Researcher: How does a nanobody grip a surface where greasy side chains lie among charged ones? The target is a bacterial metallopeptidase family protein.

Target: MKVDEILEFFRDVIDKTISNLPKDLKDKIQNLEFIILDYPTEDFLESNGLKNQTLLGLYVGVPLNKRGANYNWVLPDRIYIFMQPIIYFANLERIPVEEKIRKVVLHEIGHYFGMGEDDLRLPCCLT

Starting nanobody, numbered sequentially along the chain: QVQLVESGGGSVQAGGSLRLSCAASGNIGSFLVMGWFRQGPGKEREGVASIYILEGGTYYTDSVKGRFTISQDNAKNTIYLQMNSLKPEDTAMYFCAGRTPSGGGSVPELGFQYWGRGTQVTVSS

In silico complex, binder last:
Amino acid sequence: MKVDEILEFFRDVIDKTISNLPKDLKDKIQNLEFIILDYPTEDFLESNGLKNQTLLGLYVGVPLNKRGANYNWVLPDRIYIFMQPIIYFANLERIPVEEKIRKVVLHEIGHYFGMGEDDLRLPCCLT
Amino acid sequence: QVQLVESGGGSVQAGGSLRLSCAASGNIGSFLVMGWFRQGPGKEREGVASIYILEGGTYYTDSVKGRFTISQDNAKNTIYLQMNSLKPEDTAMYFCAGRTPSGGGSVPELGFQYWGRGTQVTVSS
């Protein structure tokens, strides 16, 4: 009931964020799935040097600008969106949850396009 | 570093079943994706099945959909490939692979940094 409503809200904000992208960028999004989870796992955080930290989002894939001509095994790219960390930090920052979701989604889409950072496989710490 | 060790290969007649195992020396919870690849004689290595460790999503190449099932057992640090209704075309060396977050700019082989040595599967008609 509450979880289903929060999930639907996150889905709606994600969909709106994508629909508002410039047409040139929107047309380049292919084979990309958004996965909404409550939290990152403790195993993942600890194994990647993030103990006592959290993640708001995580891109998993090969950015468009780094795909070679022989990119043949086509797993869907994934962007993980972590609901509870996003809600927590939106409240801490005193901004609307919708705005925090949008910022996280845009940040992770930036990784999909290969924008901004050389370490494109590690989550960006938004906290 | 994490080591991946495959087992469960062997010879079977067409229509038979095999279950492959891939045991990791470390915690598989550190991986983003794990999967199975295969390489037949004179062929390039191809993806067979993958599992996204964070949430259990699975993907299969078309030729194995409905016949093969990938699964994970985090307590045993192991992934499995259940192969049913085997065909001679499934004959190959099967490799386990794992993807972790990359620390640098290089794209790893087929998107995976860790590879096992492989286990042979032979399907006779």

Modeller: It has to cover hydrophobic patches while leaving polar groups with partners. Every structure and outcome here is a prediction, untested by experiment.

Researcher: Is a mutant combining the binder edits Gly29 to Gln, Glu55 to Asp and Gly104 to Ser a gain or a loss?

Modeller: A predicted gain, so it becomes the parent sequence. In CDR1, Gln29 rests against target Asp43, which glycine only grazed. In CDR2, the shorter Asp55 keeps the salt bridge to target Arg78 and hydrogen bond to Tyr80. Position 104 makes no lasting contact either way. No single edit can take the credit.

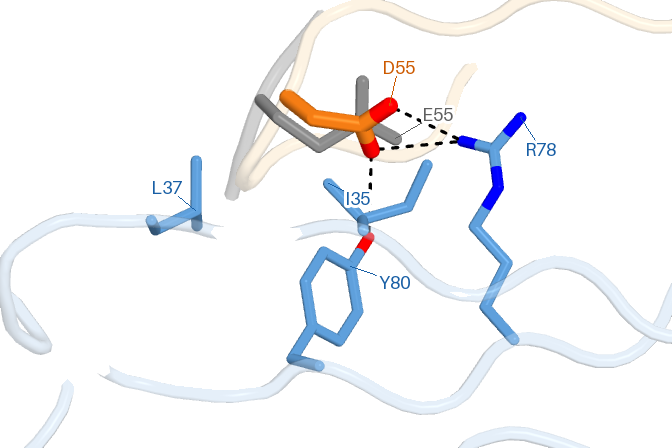
Glu55 to Asp near target Arg78 and Tyr80, with the old side chain gray, the new orange and target residues blue. Each close-up shows one of several predicted models, with close polar atoms joined by dashes; the text goes by what most predictions agree on, which may be fewer bonds.

Researcher: Are Leu32 to Gln and Leu54 to Tyr likely to make the binder stickier?

Modeller: No, likely less sticky. Gln32 keeps target Val60 but loses Phe44. Tyr54 adds a hydrogen bond to the target's Thr41 backbone, yet the pose shifts and binder Asp55 leaves target Ile35. The new bond apparently cannot repay those losses.

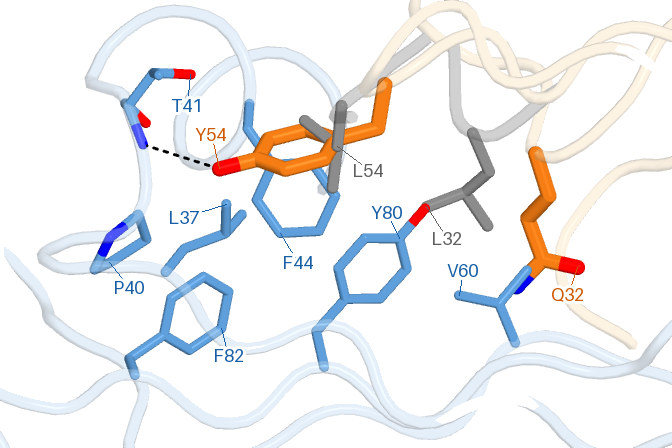
Leu54 to Tyr and Leu32 to Gln near target Thr41, Phe44 and Val60.

Researcher: How do Ser50 to Ala and Pro108 to Leu alter recognition?

Modeller: Predicted recognition improves, and both edits join the parent sequence. Pro108 in CDR3 had no stable contact. In a shifted pose, Leu108 nestles against target Phe44, Asn48 and Leu58, and its backbone pairs with target Tyr59 and Gly61. Unlike proline, leucine has a backbone NH to donate, which may help. Ala50 also adds target Trp73 to its Leu75 contact.

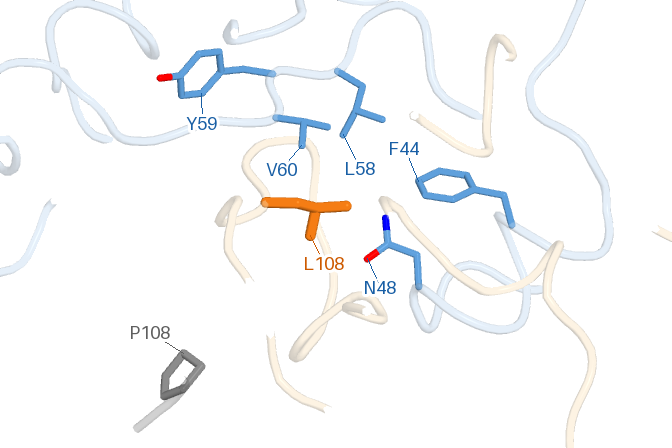
Pro108 to Leu near target Phe44, Asn48 and Leu58, with the old binder laid onto the new pose.

Researcher: Would you expect Asp55 to Val, Ser106 to Leu and Glu109 to Ser to help engagement?

Modeller: No, they should hinder it greatly, and no reliable pose emerges. Valine cannot reproduce Asp55's salt bridge to target Arg78, a plausible cause. But binder Ser106, which paired with the target's Tyr59 backbone, changes too, as does the marginal Glu109.

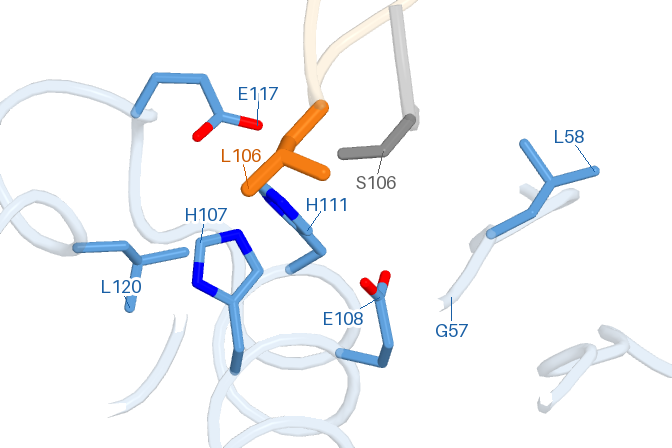
Ser106 to Leu near target His107, His111 and Glu117, with the mutant laid onto the earlier pose.

Researcher: Do Leu32 to Trp, Ser106 to Leu and Phe112 to Lys amount to a gain or a loss?

Modeller: A large predicted loss. Trp32 keeps only target Val60. Leu106 touches target Glu117 and Cys125 but loses the backbone pairing. Lys112 abandons target Trp73 and Leu75, hydrophobic partners that presumably suit a ring better than a charge.

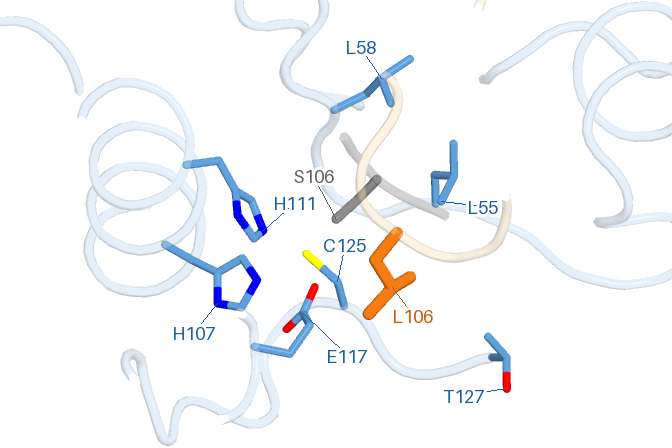
Ser106 to Leu near target His111, Glu117 and Cys125.

Researcher: Is Tyr52 to Phe likely to make it stickier?

Modeller: Yes, likely stickier, and it enters the parent sequence. Removing the hydroxyl sacrifices a hydrogen bond to the target's Pro76 backbone, but the ring now lies against Leu75 as well as Arg78. Nearby, binder Leu54 gains target Leu37 and Phe82. Better packing across CDR2 seems to outweigh that bond.

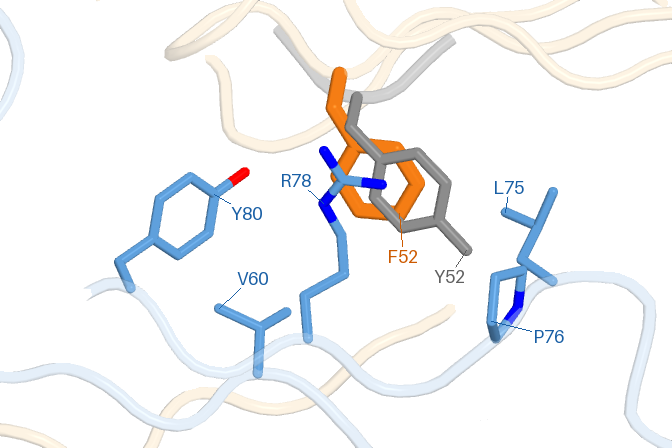
Tyr52 to Phe near target Leu75, Pro76 and Arg78.

Researcher: What does Leu54 to Pro do to recognition?

Modeller: It worsens in the prediction. Leu54 spans target Leu37, Phe44, Tyr80 and Phe82, whereas proline reaches only Phe44, probably leaving this hydrophobic patch underfilled. The binder's Gln29 and Ser30 lose contacts too.

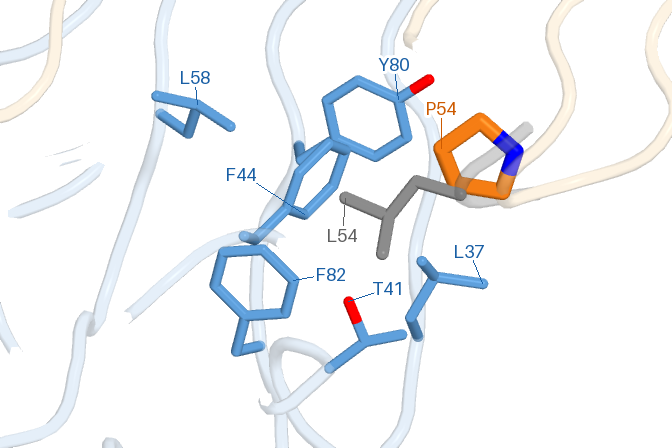
Leu54 to Pro near target Leu37, Phe44, Tyr80 and Phe82.

Researcher: Should Leu32 to Phe, Phe52 to Ala and Val107 to Ser help it engage?

Modeller: No, they should hinder it badly. Phe32 still meets target Val60, but Ala52 loses Leu75 and Ser107 lets go of His111. The pose moves, and binder Leu54 slips off target Leu37 and Phe82. Lost nonpolar bulk is a likely cause.

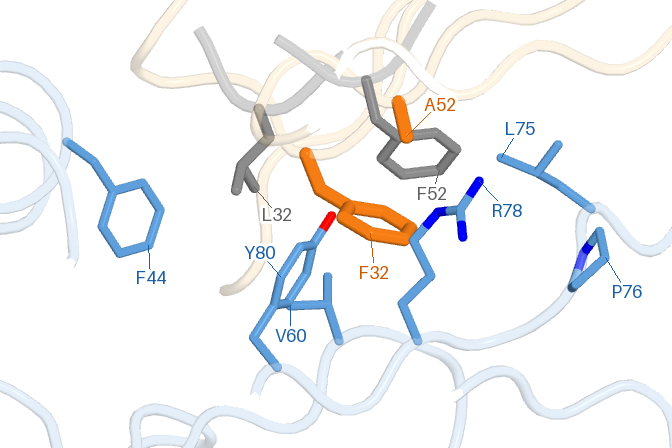
Leu32 to Phe and Phe52 to Ala near target Val60, Leu75 and Arg78.

Researcher: Is the mutant with Leu32 to Ile and Phe52 to Leu a gain or a loss?

Modeller: Seemingly a large loss, by prediction. Ile32 only brushes target Val60, Leu52 keeps Arg78 without Leu75, and binder Leu54 again loses partners. Both replacements are hydrophobic, so shape appears to matter too.

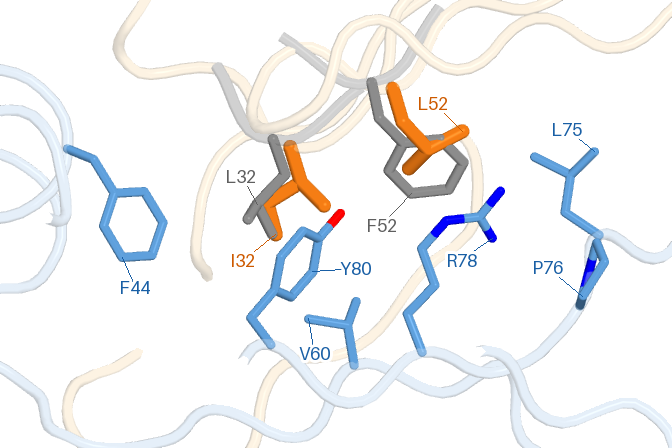
Phe52 to Leu and Leu32 to Ile near target Val60, Leu75 and Arg78.

Researcher: Would Ser106 to Tyr with Glu109 to Asn be stickier?

Modeller: No, likely much less sticky. Tyr106 keeps the backbone pairing and touches target His111, Glu117 and Leu126, but loses serine's hydrogen bond to His111. Position 109 stays peripheral. This polar spot may favor a small side chain, though the edits are not separated.

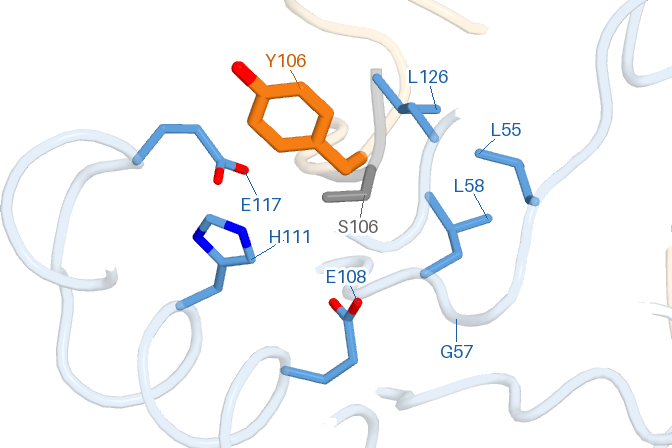
Ser106 to Tyr near target His111, Glu117 and Leu126.

Researcher: How is recognition altered by Asp55 to Asn and Leu108 to Phe?

Modeller: It is predicted to worsen sharply, with no trustworthy pose. Asparagine lacks the charge that paired with target Arg78, and phenylalanine may crowd leucine's niche by target Phe44 and Leu58. Either could be responsible.

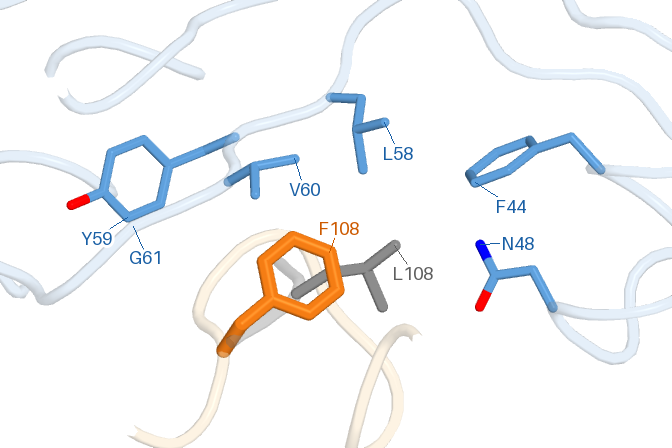
Leu108 to Phe near target Phe44, Asn48 and Leu58, with the mutant laid onto the earlier pose.

Researcher: Would you expect Gly105 to Ala and Leu108 to Val to help?

Modeller: No, they should hinder engagement. Ala105 keeps the backbone bond to target Asn48 and adds a contact with Leu50. Val108 retains its backbone pairing but no longer reaches target Phe44, Asn48 or Leu58, suggesting that leucine's length counts.

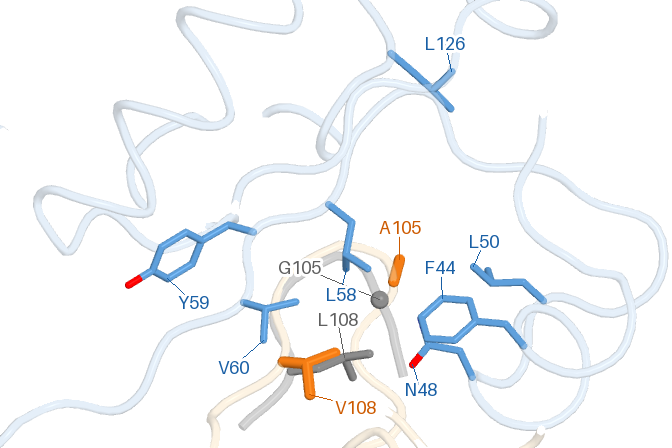
Leu108 to Val and Gly105 to Ala near target Phe44, Asn48, Leu50 and Leu58.

Researcher: Is Pro101 to Thr a gain or a loss?

Modeller: A predicted loss. Proline sits against target Phe44, Ser47 and Asn48, while threonine holds none of them. The pose shifts, and CDR1 loses hydrogen bonds to target Asp43 and Ser47. The rigid ring may both supply packing and brace CDR3.

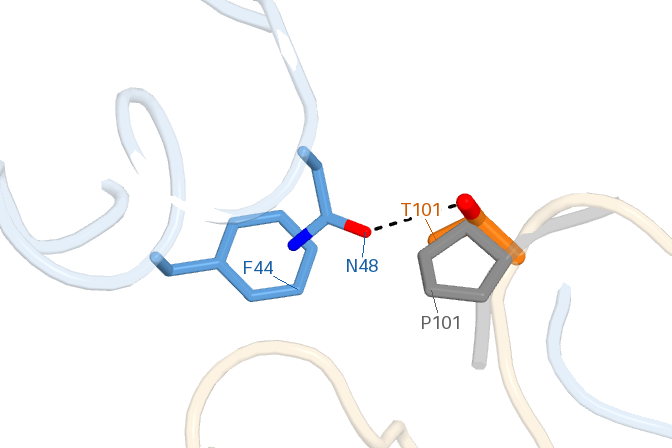
Pro101 to Thr near target Phe44 and Asn48, with the old binder laid onto the new pose.

Researcher: Is Leu110 to Phe likely to add stickiness?

Modeller: No, it is likely far less sticky. The ring keeps target Val60, Gly61 and Leu75 and adds Val62, but binder Ser30, Asp55 and Tyr59 each lose a contact. The local contacts don't explain so large a drop; perhaps the extra bulk unsettles the wider fit.

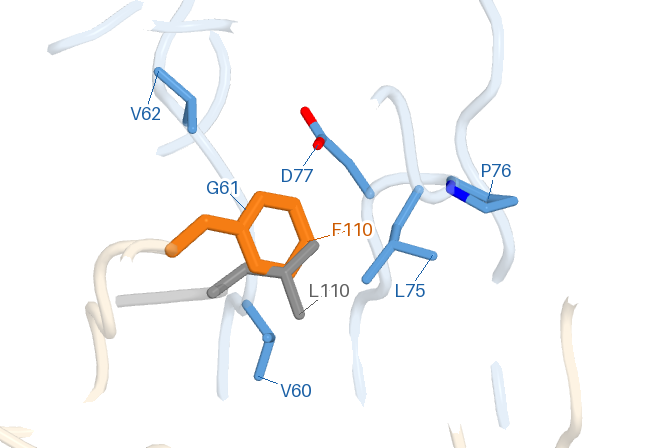
Leu110 to Phe near target Val60, Gly61, Val62 and Leu75.

Researcher: How do Ser30 to Phe and Phe52 to Val affect recognition?

Modeller: Predicted recognition worsens greatly, and the pose is uncertain. Ser30 bonded to target Ser47 through its backbone, where added bulk could interfere. Valine probably cannot span target Leu75 and Arg78 as the ring did.

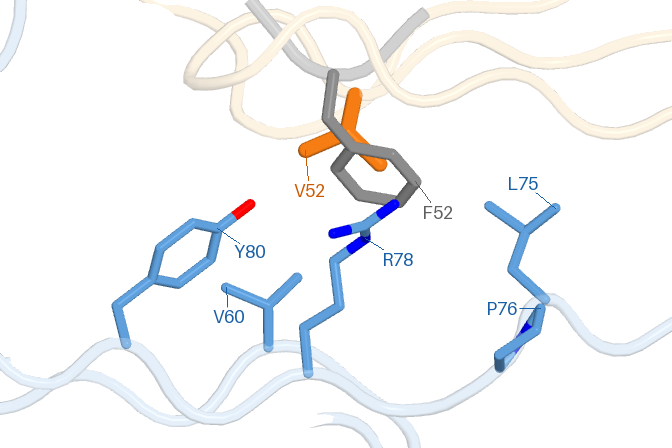
Phe52 to Val near target Leu75 and Arg78.

Researcher: Should Leu54 to Phe, Tyr59 to Phe and Pro101 to Asn help engagement?

Modeller: No, they should hinder it severely. Phe54 trades target Leu37 for Leu58. Without its hydroxyl, binder residue 59 loses hydrogen bonds to target Glu33 and Arg78, and Asn101 merely grazes target Asn48. The blame cannot be apportioned.

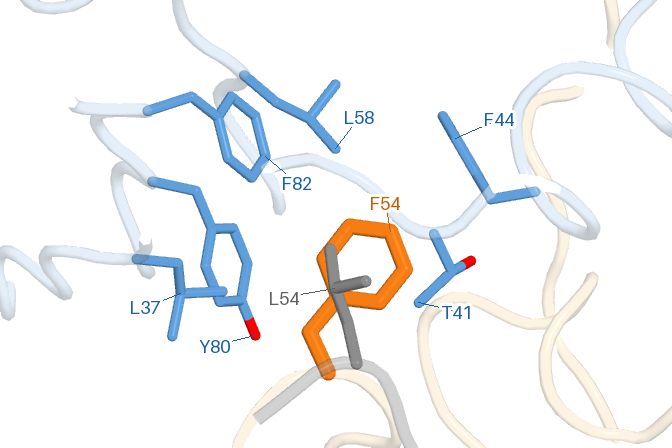
Leu54 to Phe near target Leu37, Phe44, Leu58 and Phe82.

Researcher: Is Phe52 to Asn a gain or a loss?

Modeller: A large predicted loss, with no dependable pose. This edit stands alone, so it strengthens the inference that target Leu75 and Arg78 want a broad ring, which a small amide cannot supply.

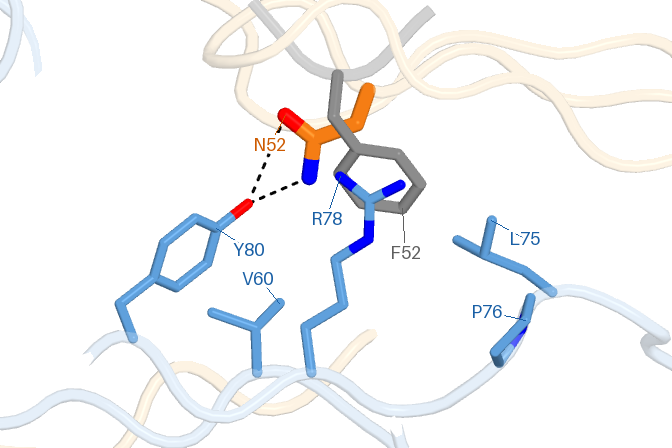
Phe52 to Asn near target Leu75 and Arg78.

Researcher: Which design comes out best?

Modeller: The one carrying Gln29, Ala50, Phe52, Asp55, Ser104 and Leu108. It is predicted to bind far better than the start, with a confidently modelled interface.

Best design: QVQLVESGGGSVQAGGSLRLSCAASGNIQSFLVMGWFRQGPGKEREGVAAIFILDGGTYYTDSVKGRFTISQDNAKNTIYLQMNSLKPEDTAMYFCAGRTPSGSGSVLELGFQYWGRGTQVTVSS

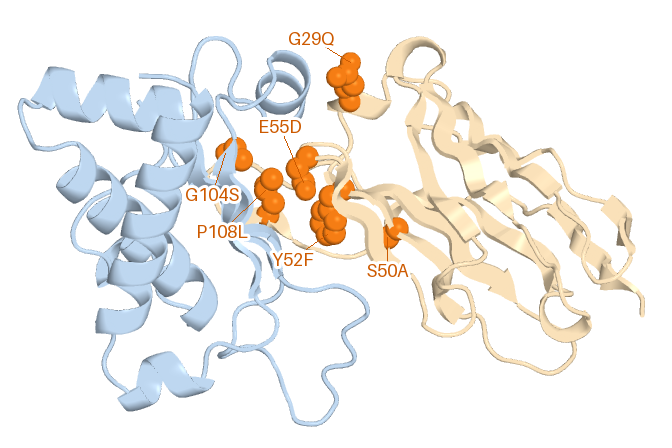
The whole final complex, with the target pale blue, the binder pale orange and side chains that differ from the start as orange spheres.

Researcher: What does this target want from a binder?

Modeller: In CDR2, the predictions favor Phe52 against target Leu75 and Arg78, Leu54 on the patch around target Phe44 and Tyr80, and an acid at 55 for target Arg78. Binder Tyr59 supplies further hydrogen bonds.

In CDR3, they favor Pro101 and Leu108 against target Phe44 and Asn48, a small Ser106 beside target His111, and backbone pairing with the target's Tyr59 to Gly61 strand. Binder Leu32, Leu110 and Phe112 cover target Val60 and Leu75.

They argue against losing the ring at 52, replacing Pro101, shrinking Leu54 or enlarging Leu110. From combined edits only, they also discourage neutralizing 55, enlarging 106 and resizing 108. Matching shape appears to count for more than adding bulk.